Q: The target is the PTS EIIB type-1 domain-containing protein from Arcanobacterium: MAQAHEELTASSIITACGGLDNLAKVDGAISRIEISVHNIAALDIVRLRAMALSLVIQHNKIQLILGAQAQPLLQELALIVNTEPDD

The starting nanobody is: EVKLVESGGGLVQPGGSLRLSCAASGSISSLLLIGWYRQTPGKQRDLVADIFSSGPIRYGDSVKGRFTISRDNTKNTVYLQMNSLKPEDTAVYYCYGFTNNGDEYWGQGTQVTVSS

A model of the two together, with the target as the first chain:
Amino acid sequence: MAQAHEELTASSIITACGGLDNLAKVDGAISRIEISVHNIAALDIVRLRAMALSLVIQHNKIQLILGAQAQPLLQELALIVNTEPDD
Amino acid sequence: EVKLVESGGGLVQPGGSLRLSCAASGSISSLLLIGWYRQTPGKQRDLVADIFSSGPIRYGDSVKGRFTISRDNTKNTVYLQMNSLKPEDTAVYYCYGFTNNGDEYWGQGTQVTVSS
């Protein structure tokens, strides 16, 4: 079955995490993206699980296991989230 | 492993009420959340209501104020009380569970039909 019903993009990750205002920090590793959120109840968990090879949630921290796609998405997300003005 | 079994669906007139049950068994202590989604033919499954193990409850916008989710920990069962039912609530209702380690579980679904 194709994964065409859920597009894996920085925009779709942000939306599934409850919007840009819900993202506190983005980190990652070679094969995963780690997102800290302000409100875990804003997560679209079914959608996030569909995007990733695996999804792990501990407290307010989400790990999306994405394999080879992790690095380019992490770079894009980090530019969006980690450089946003505080106001 | 978690197993989810729904019951309580059926045919009801507009304005009526139904109560759905989802019995959870297996390694249920690992559930981060449990709740209900619904699906009409040709559409994606939509959140109806869920409960996080930490306490927060969520409702879909179209059901707020009409539906109430609750949990009975002694029976490991989650309930969906559906009041003021409308024809647009007609759907297959699925119990959904998601664990801390990333496993997801779906029940088999129960049909709810709201019709004169």

A: All structures and binding outcomes here are predicted by a model, not measured.

Q: Numbering sequentially along each chain, what do the binder replacements L to V at position 32 and R to L at position 58 do?

A: L32 in CDR1 rests against target I57, and R58 in CDR2 hydrogen-bonds to the backbone of target A41 and L43. The variant ranks far worse and has no reliable placement. Losing those bonds may matter, though this pair cannot separate the replacements.

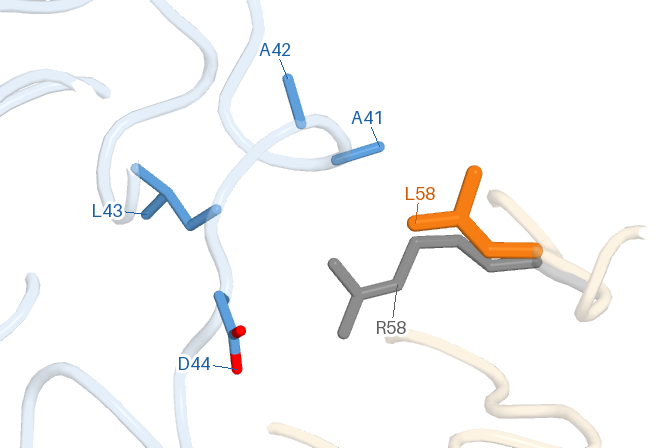
R to L at position 58, overlaid on the parent pose near target A41, A42, L43 and D44, with the old side chain gray, the new orange and the target blue. These views use one predicted model apiece and draw its polar contacts as dashes; the text goes by what most predictions agree on, which may be fewer bonds.

Q: What about R to M at position 58, Y to I at position 96 and N to F at position 100?

A: R58 bonds to the target backbone; in CDR3, Y96 contacts target V46 and N100 grazes target V56 and I57. The combination is computed to be strongly unfavorable, leaving the docking uncertain. Methionine cannot reproduce arginine's bonds, one possible cause.

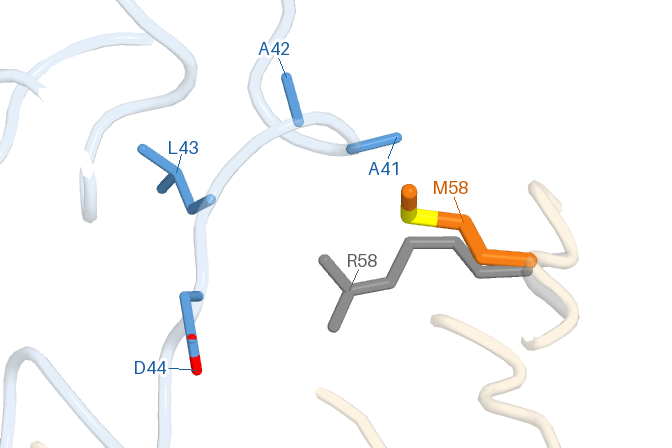
R to M at position 58, overlaid on the parent pose beside target A41 through D44.

Q: And F to E at position 98?

A: F98 in CDR3 nestles among target I45, R49, L55 and I57. Glutamate ranks far worse. No dependable complex emerges, probably because a charge suits this largely hydrophobic patch poorly, despite the nearby arginine.

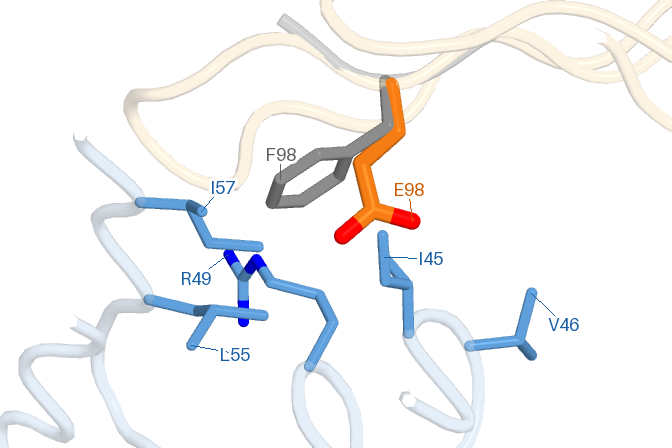
F to E at position 98, overlaid on the parent pose among target I45, R49, L55 and I57.

Q: How do L to I at position 33, F to I at position 52 and Y to K at position 96 fare?

A: L33 meets target I45, F52 covers target I40, A41 and I45, and Y96 meets target V46. The result is much worse, with no clear binding mode. Together they probably disrupt nonpolar packing against these helical residues.

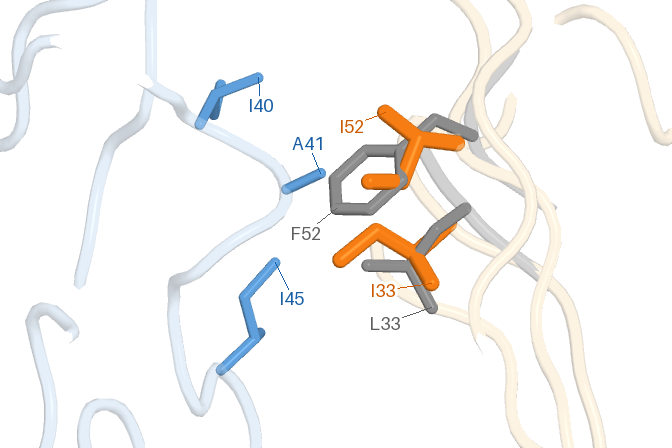
Isoleucines at positions 33 and 52, overlaid on the parent pose near target I40, A41 and I45.

Q: What about S to G at position 54?

A: S54 in CDR2 makes no stable target contact. This variant ranks better and becomes the parent sequence. Glycine makes none either, so contacts do not explain the gain.

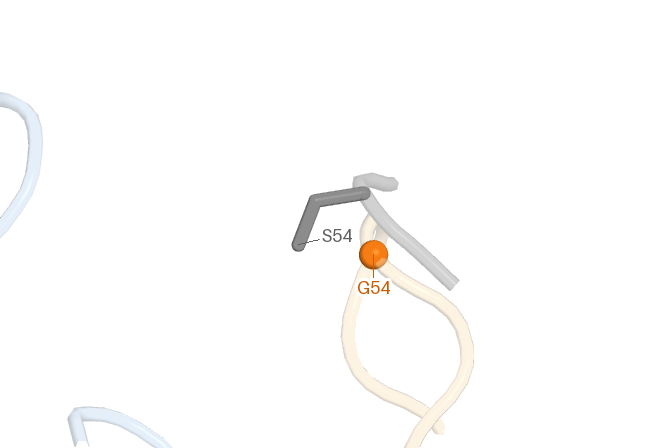
S to G at position 54, with no target residue close enough to draw.

Q: And F to Y at position 98?

A: F98 sits against target I45, R49, L55 and I57. Tyrosine is computed to be highly unfavorable, and the binder's placement becomes uncertain. The site seems unable to accommodate even an added hydroxyl.

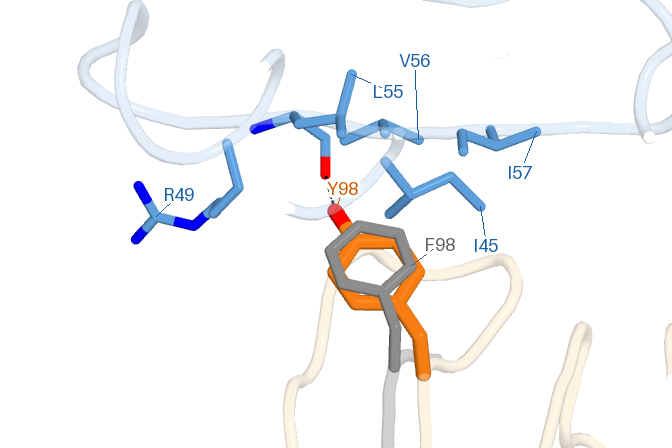
F to Y at position 98, with target I45, R49, L55 and I57.

Q: What does N to S at position 100 do?

A: In the current parent sequence, N100 hydrogen-bonds to the backbone of target I57 through both backbone and side chain. The ranking is essentially unchanged, so asparagine stays. Serine keeps only the bond between backbones, suggesting the other is dispensable.

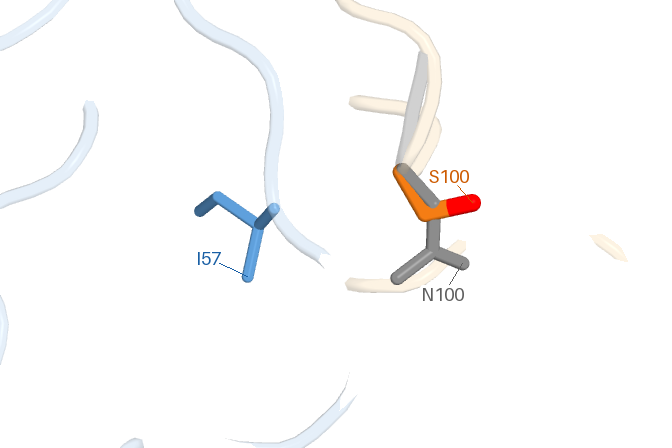
N to S at position 100, beside target I57.

Q: How about L to G at position 32, F to D at position 52 and N to F at position 100?

A: L32 and N100 engage target I57, while F52 covers target I40, A41 and I45. This ranks far worse, without a trustworthy pose. Stripping away leucine and placing a charge against nonpolar residues could both contribute.

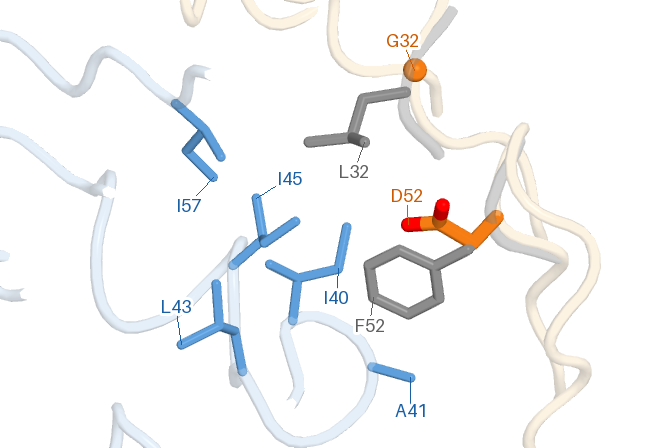
Glycine at position 32 and aspartate at 52, overlaid on the parent pose near target I40, A41, I45 and I57.

Q: And N to S at position 100 with N to S at position 101?

A: N100 bonds to target I57, and N101 brushes target L55 and V56. The pair is computed to be roughly neutral and is not kept. The bond between backbones and the light contacts persist, which may explain the tolerance.

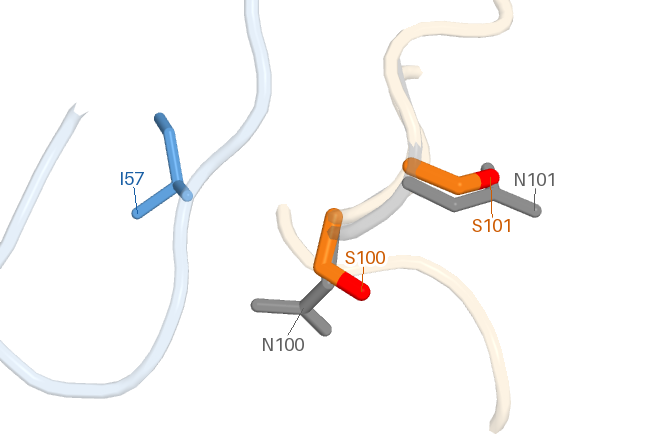
N to S at positions 100 and 101, with target I57.

Q: What about R to L at position 58 alone?

A: R58 reaches the backbone of target A41 and L43. Leucine ranks far worse, with no settled docking. This replacement therefore suffices for a large loss, probably because its side chain cannot donate hydrogen bonds.

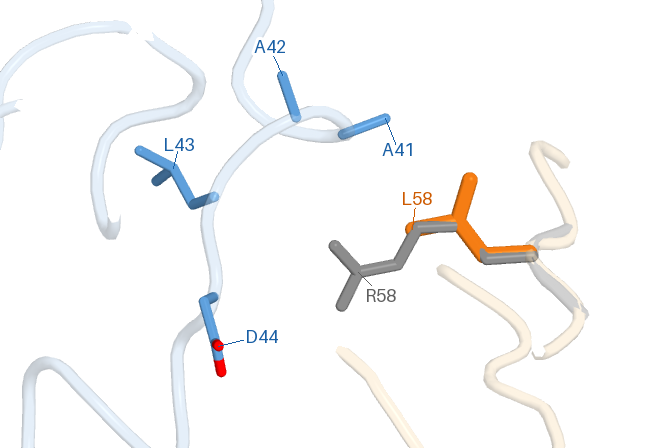
R to L at position 58, overlaid on the parent pose beside target A41 through D44.

Q: What follows from F to L at position 52, Y to E at position 96 and N to D at position 100?

A: F52 contacts target I40, A41 and I45, Y96 target V46, and N100 target I57. The set is computed to be very unfavorable and yields no reliable complex. Reduced packing and a charge beside valine are plausible causes.

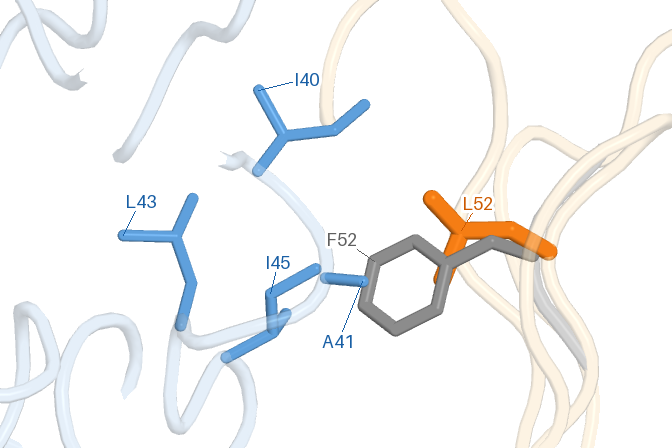
F to L at position 52, overlaid on the parent pose near target I40, A41 and I45.

Q: And T to K at position 99 with N to S at position 100?

A: T99 in CDR3 has no consistent target contact; N100 bonds to target I57. Ranking far better, this becomes the parent sequence. K99 finds no steady partner, and S100 keeps the bond between backbones. Serine alone is neutral, which points to lysine or the pairing, but contacts do not reveal why.

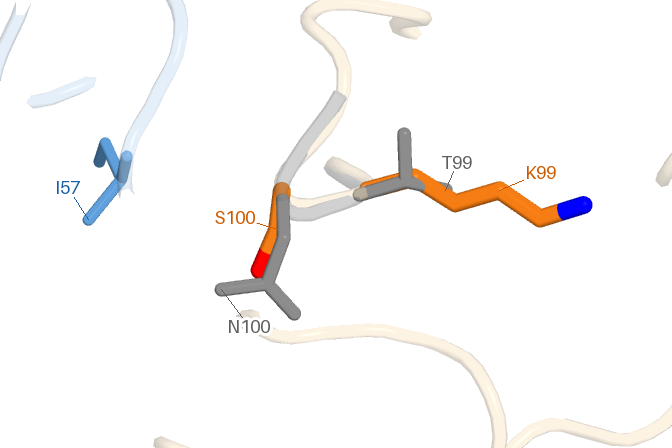
Lysine at position 99 and serine at 100, with target I57.

Q: How do N to S at position 101, G to N at position 102 and E to G at position 104 fare?

A: N101 skims target L55 and V56, G102's backbone hydrogen-bonds to target R49 and L55, and E104 leans on target R49. The variant ranks far worse. S101 keeps its light contacts, but N102 only grazes L55 and G104 loses contact. Those losses apparently outweigh new packing of binder L32 against target I45 and a salt bridge from binder D103 to target R49.

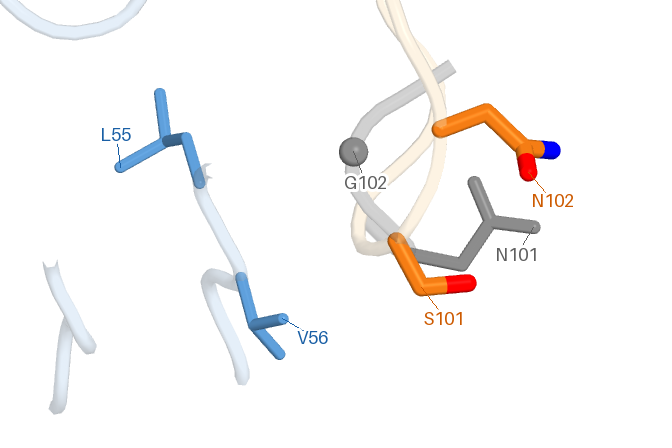
Serine at position 101 and asparagine at 102, with target L55 and V56.

Q: What about L to T at position 32?

A: L32 lies against target I57. Threonine ranks worse. It only brushes target I45 and I57, probably being too short and polar to pack well.

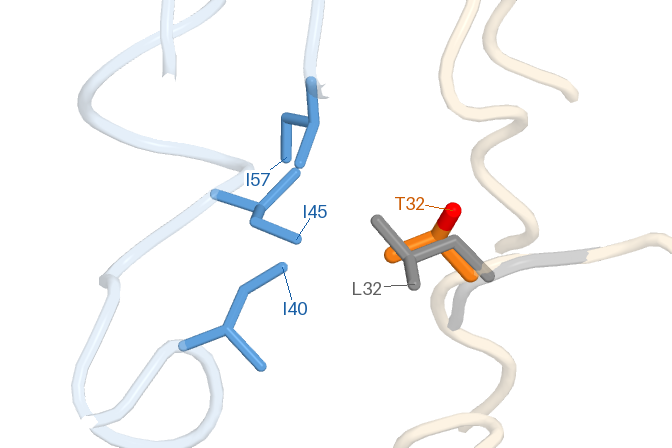
L to T at position 32, with target I40, I45 and I57.

Q: And N to S at position 101 with E to D at position 104?

A: N101 lightly touches target L55 and V56, and E104 rests on target R49. The ranking holds about level, and the parent sequence stays. Both replacements preserve those contacts, consistent with their similar chemistry.

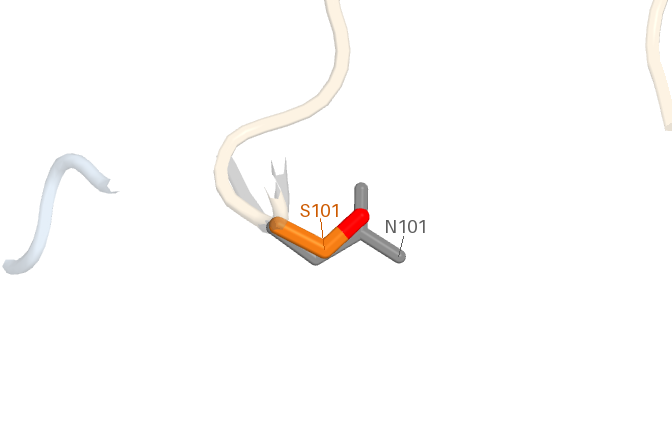
N to S at position 101, with no target residue close enough to draw.

Q: What happens with F to N at position 52, G to L at position 102 and E to Q at position 104?

A: F52 covers target I40, A41 and I45, G102 bonds to target R49 and L55, and E104 meets target R49. This is computed to be strongly unfavorable, with no credible placement. Lost aromatic packing, a crowded loop or the missing charge could be responsible.

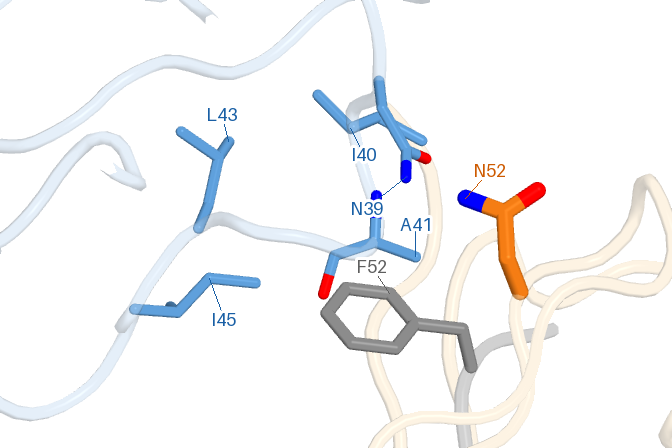
F to N at position 52, with target I40, A41 and I45.

Q: How about L to F at position 31, P to T at position 56 and E to D at position 104?

A: L31 lacks steady target contact, P56 touches target A41, and E104 touches target R49. The variant ranks better and becomes the parent sequence. F31 remains unengaged, T56 keeps its contact, and D104 adds a salt bridge to R49. Binder S100 gains a side-chain bond to target I57, while G102 loses its bond to target R49. The bridge may help, but aspartate brings no gain in the earlier pairing, so credit remains unassigned.

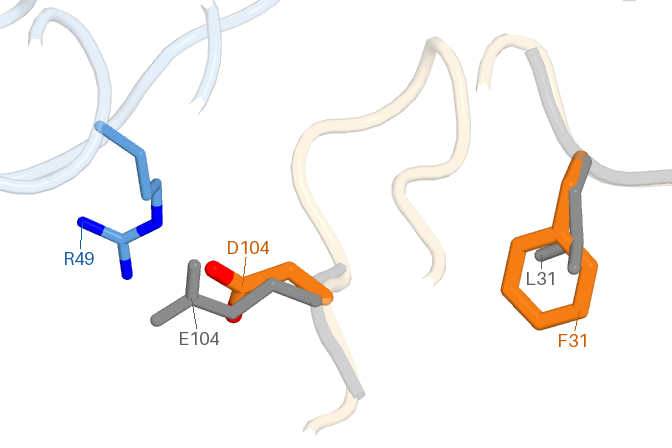
Phenylalanine at position 31 and aspartate at 104, with target R49.

Q: And R to I at position 58, F to G at position 98 and D to E at position 104?

A: R58 bonds to target A41 and L43, F98 contacts target I45, L55 and I57, and D104 pairs with target R49. This ranks far worse and cannot be placed reliably, probably because positions 58 and 98 are each sensitive alone.

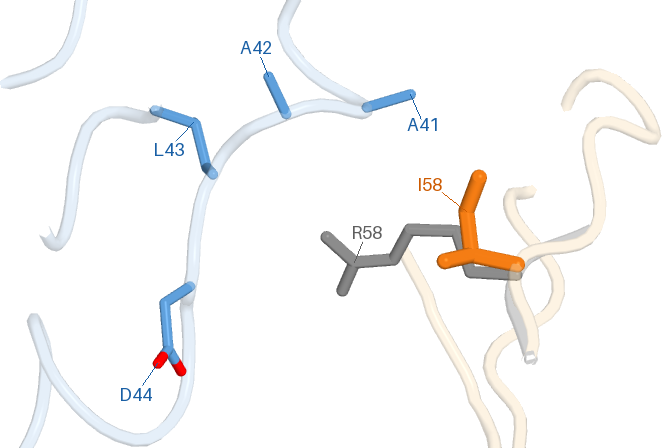
R to I at position 58, overlaid on the parent pose beside target A41 through D44.

Q: Which design is best overall?

A: The one carrying F31, G54, T56, K99, S100 and D104, which ranks far better than the start and has a confidently predicted interface: EVKLVESGGGLVQPGGSLRLSCAASGSISSFLLIGWYRQTPGKQRDLVADIFSGGTIRYGDSVKGRFTISRDNTKNTVYLQMNSLKPEDTAVYYCYGFKSNGDDYWGQGTQVTVSS

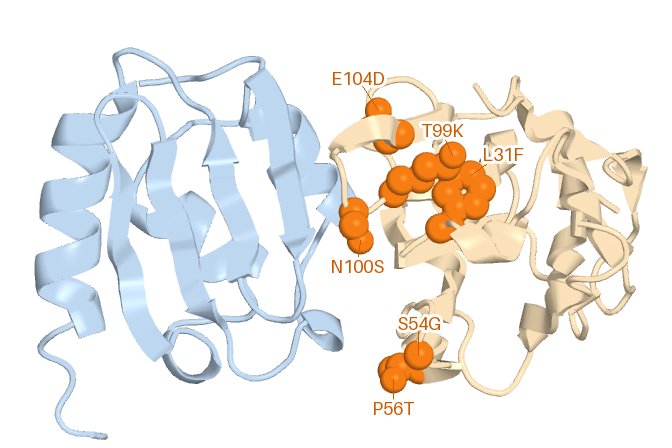
The final complex, with the target pale blue, the binder pale orange and changed side chains as orange spheres.

Q: What does this target want from a binder?

A: The predictions favor nonpolar cover for its helical and strand residues: binder F98 against I45, L55 and I57, and binder L32 against I57. They also favor R58 for bonding to the target backbone. Single replacements support all three. Binder L33 and F52 cover target I45, and Y96 joins framework Y37 and W106 around target V46, though none is tested alone.

In CDR3, the favored design has small residues at 100 and 102, backbone bonding to the target strand, lysine at 99, and an acidic residue at 104 facing target R49. The predictions argue against adding polarity at 32 or 98, putting hydrophobic residues at 58 and, less certainly, removing the ring at 52 or enlarging G102.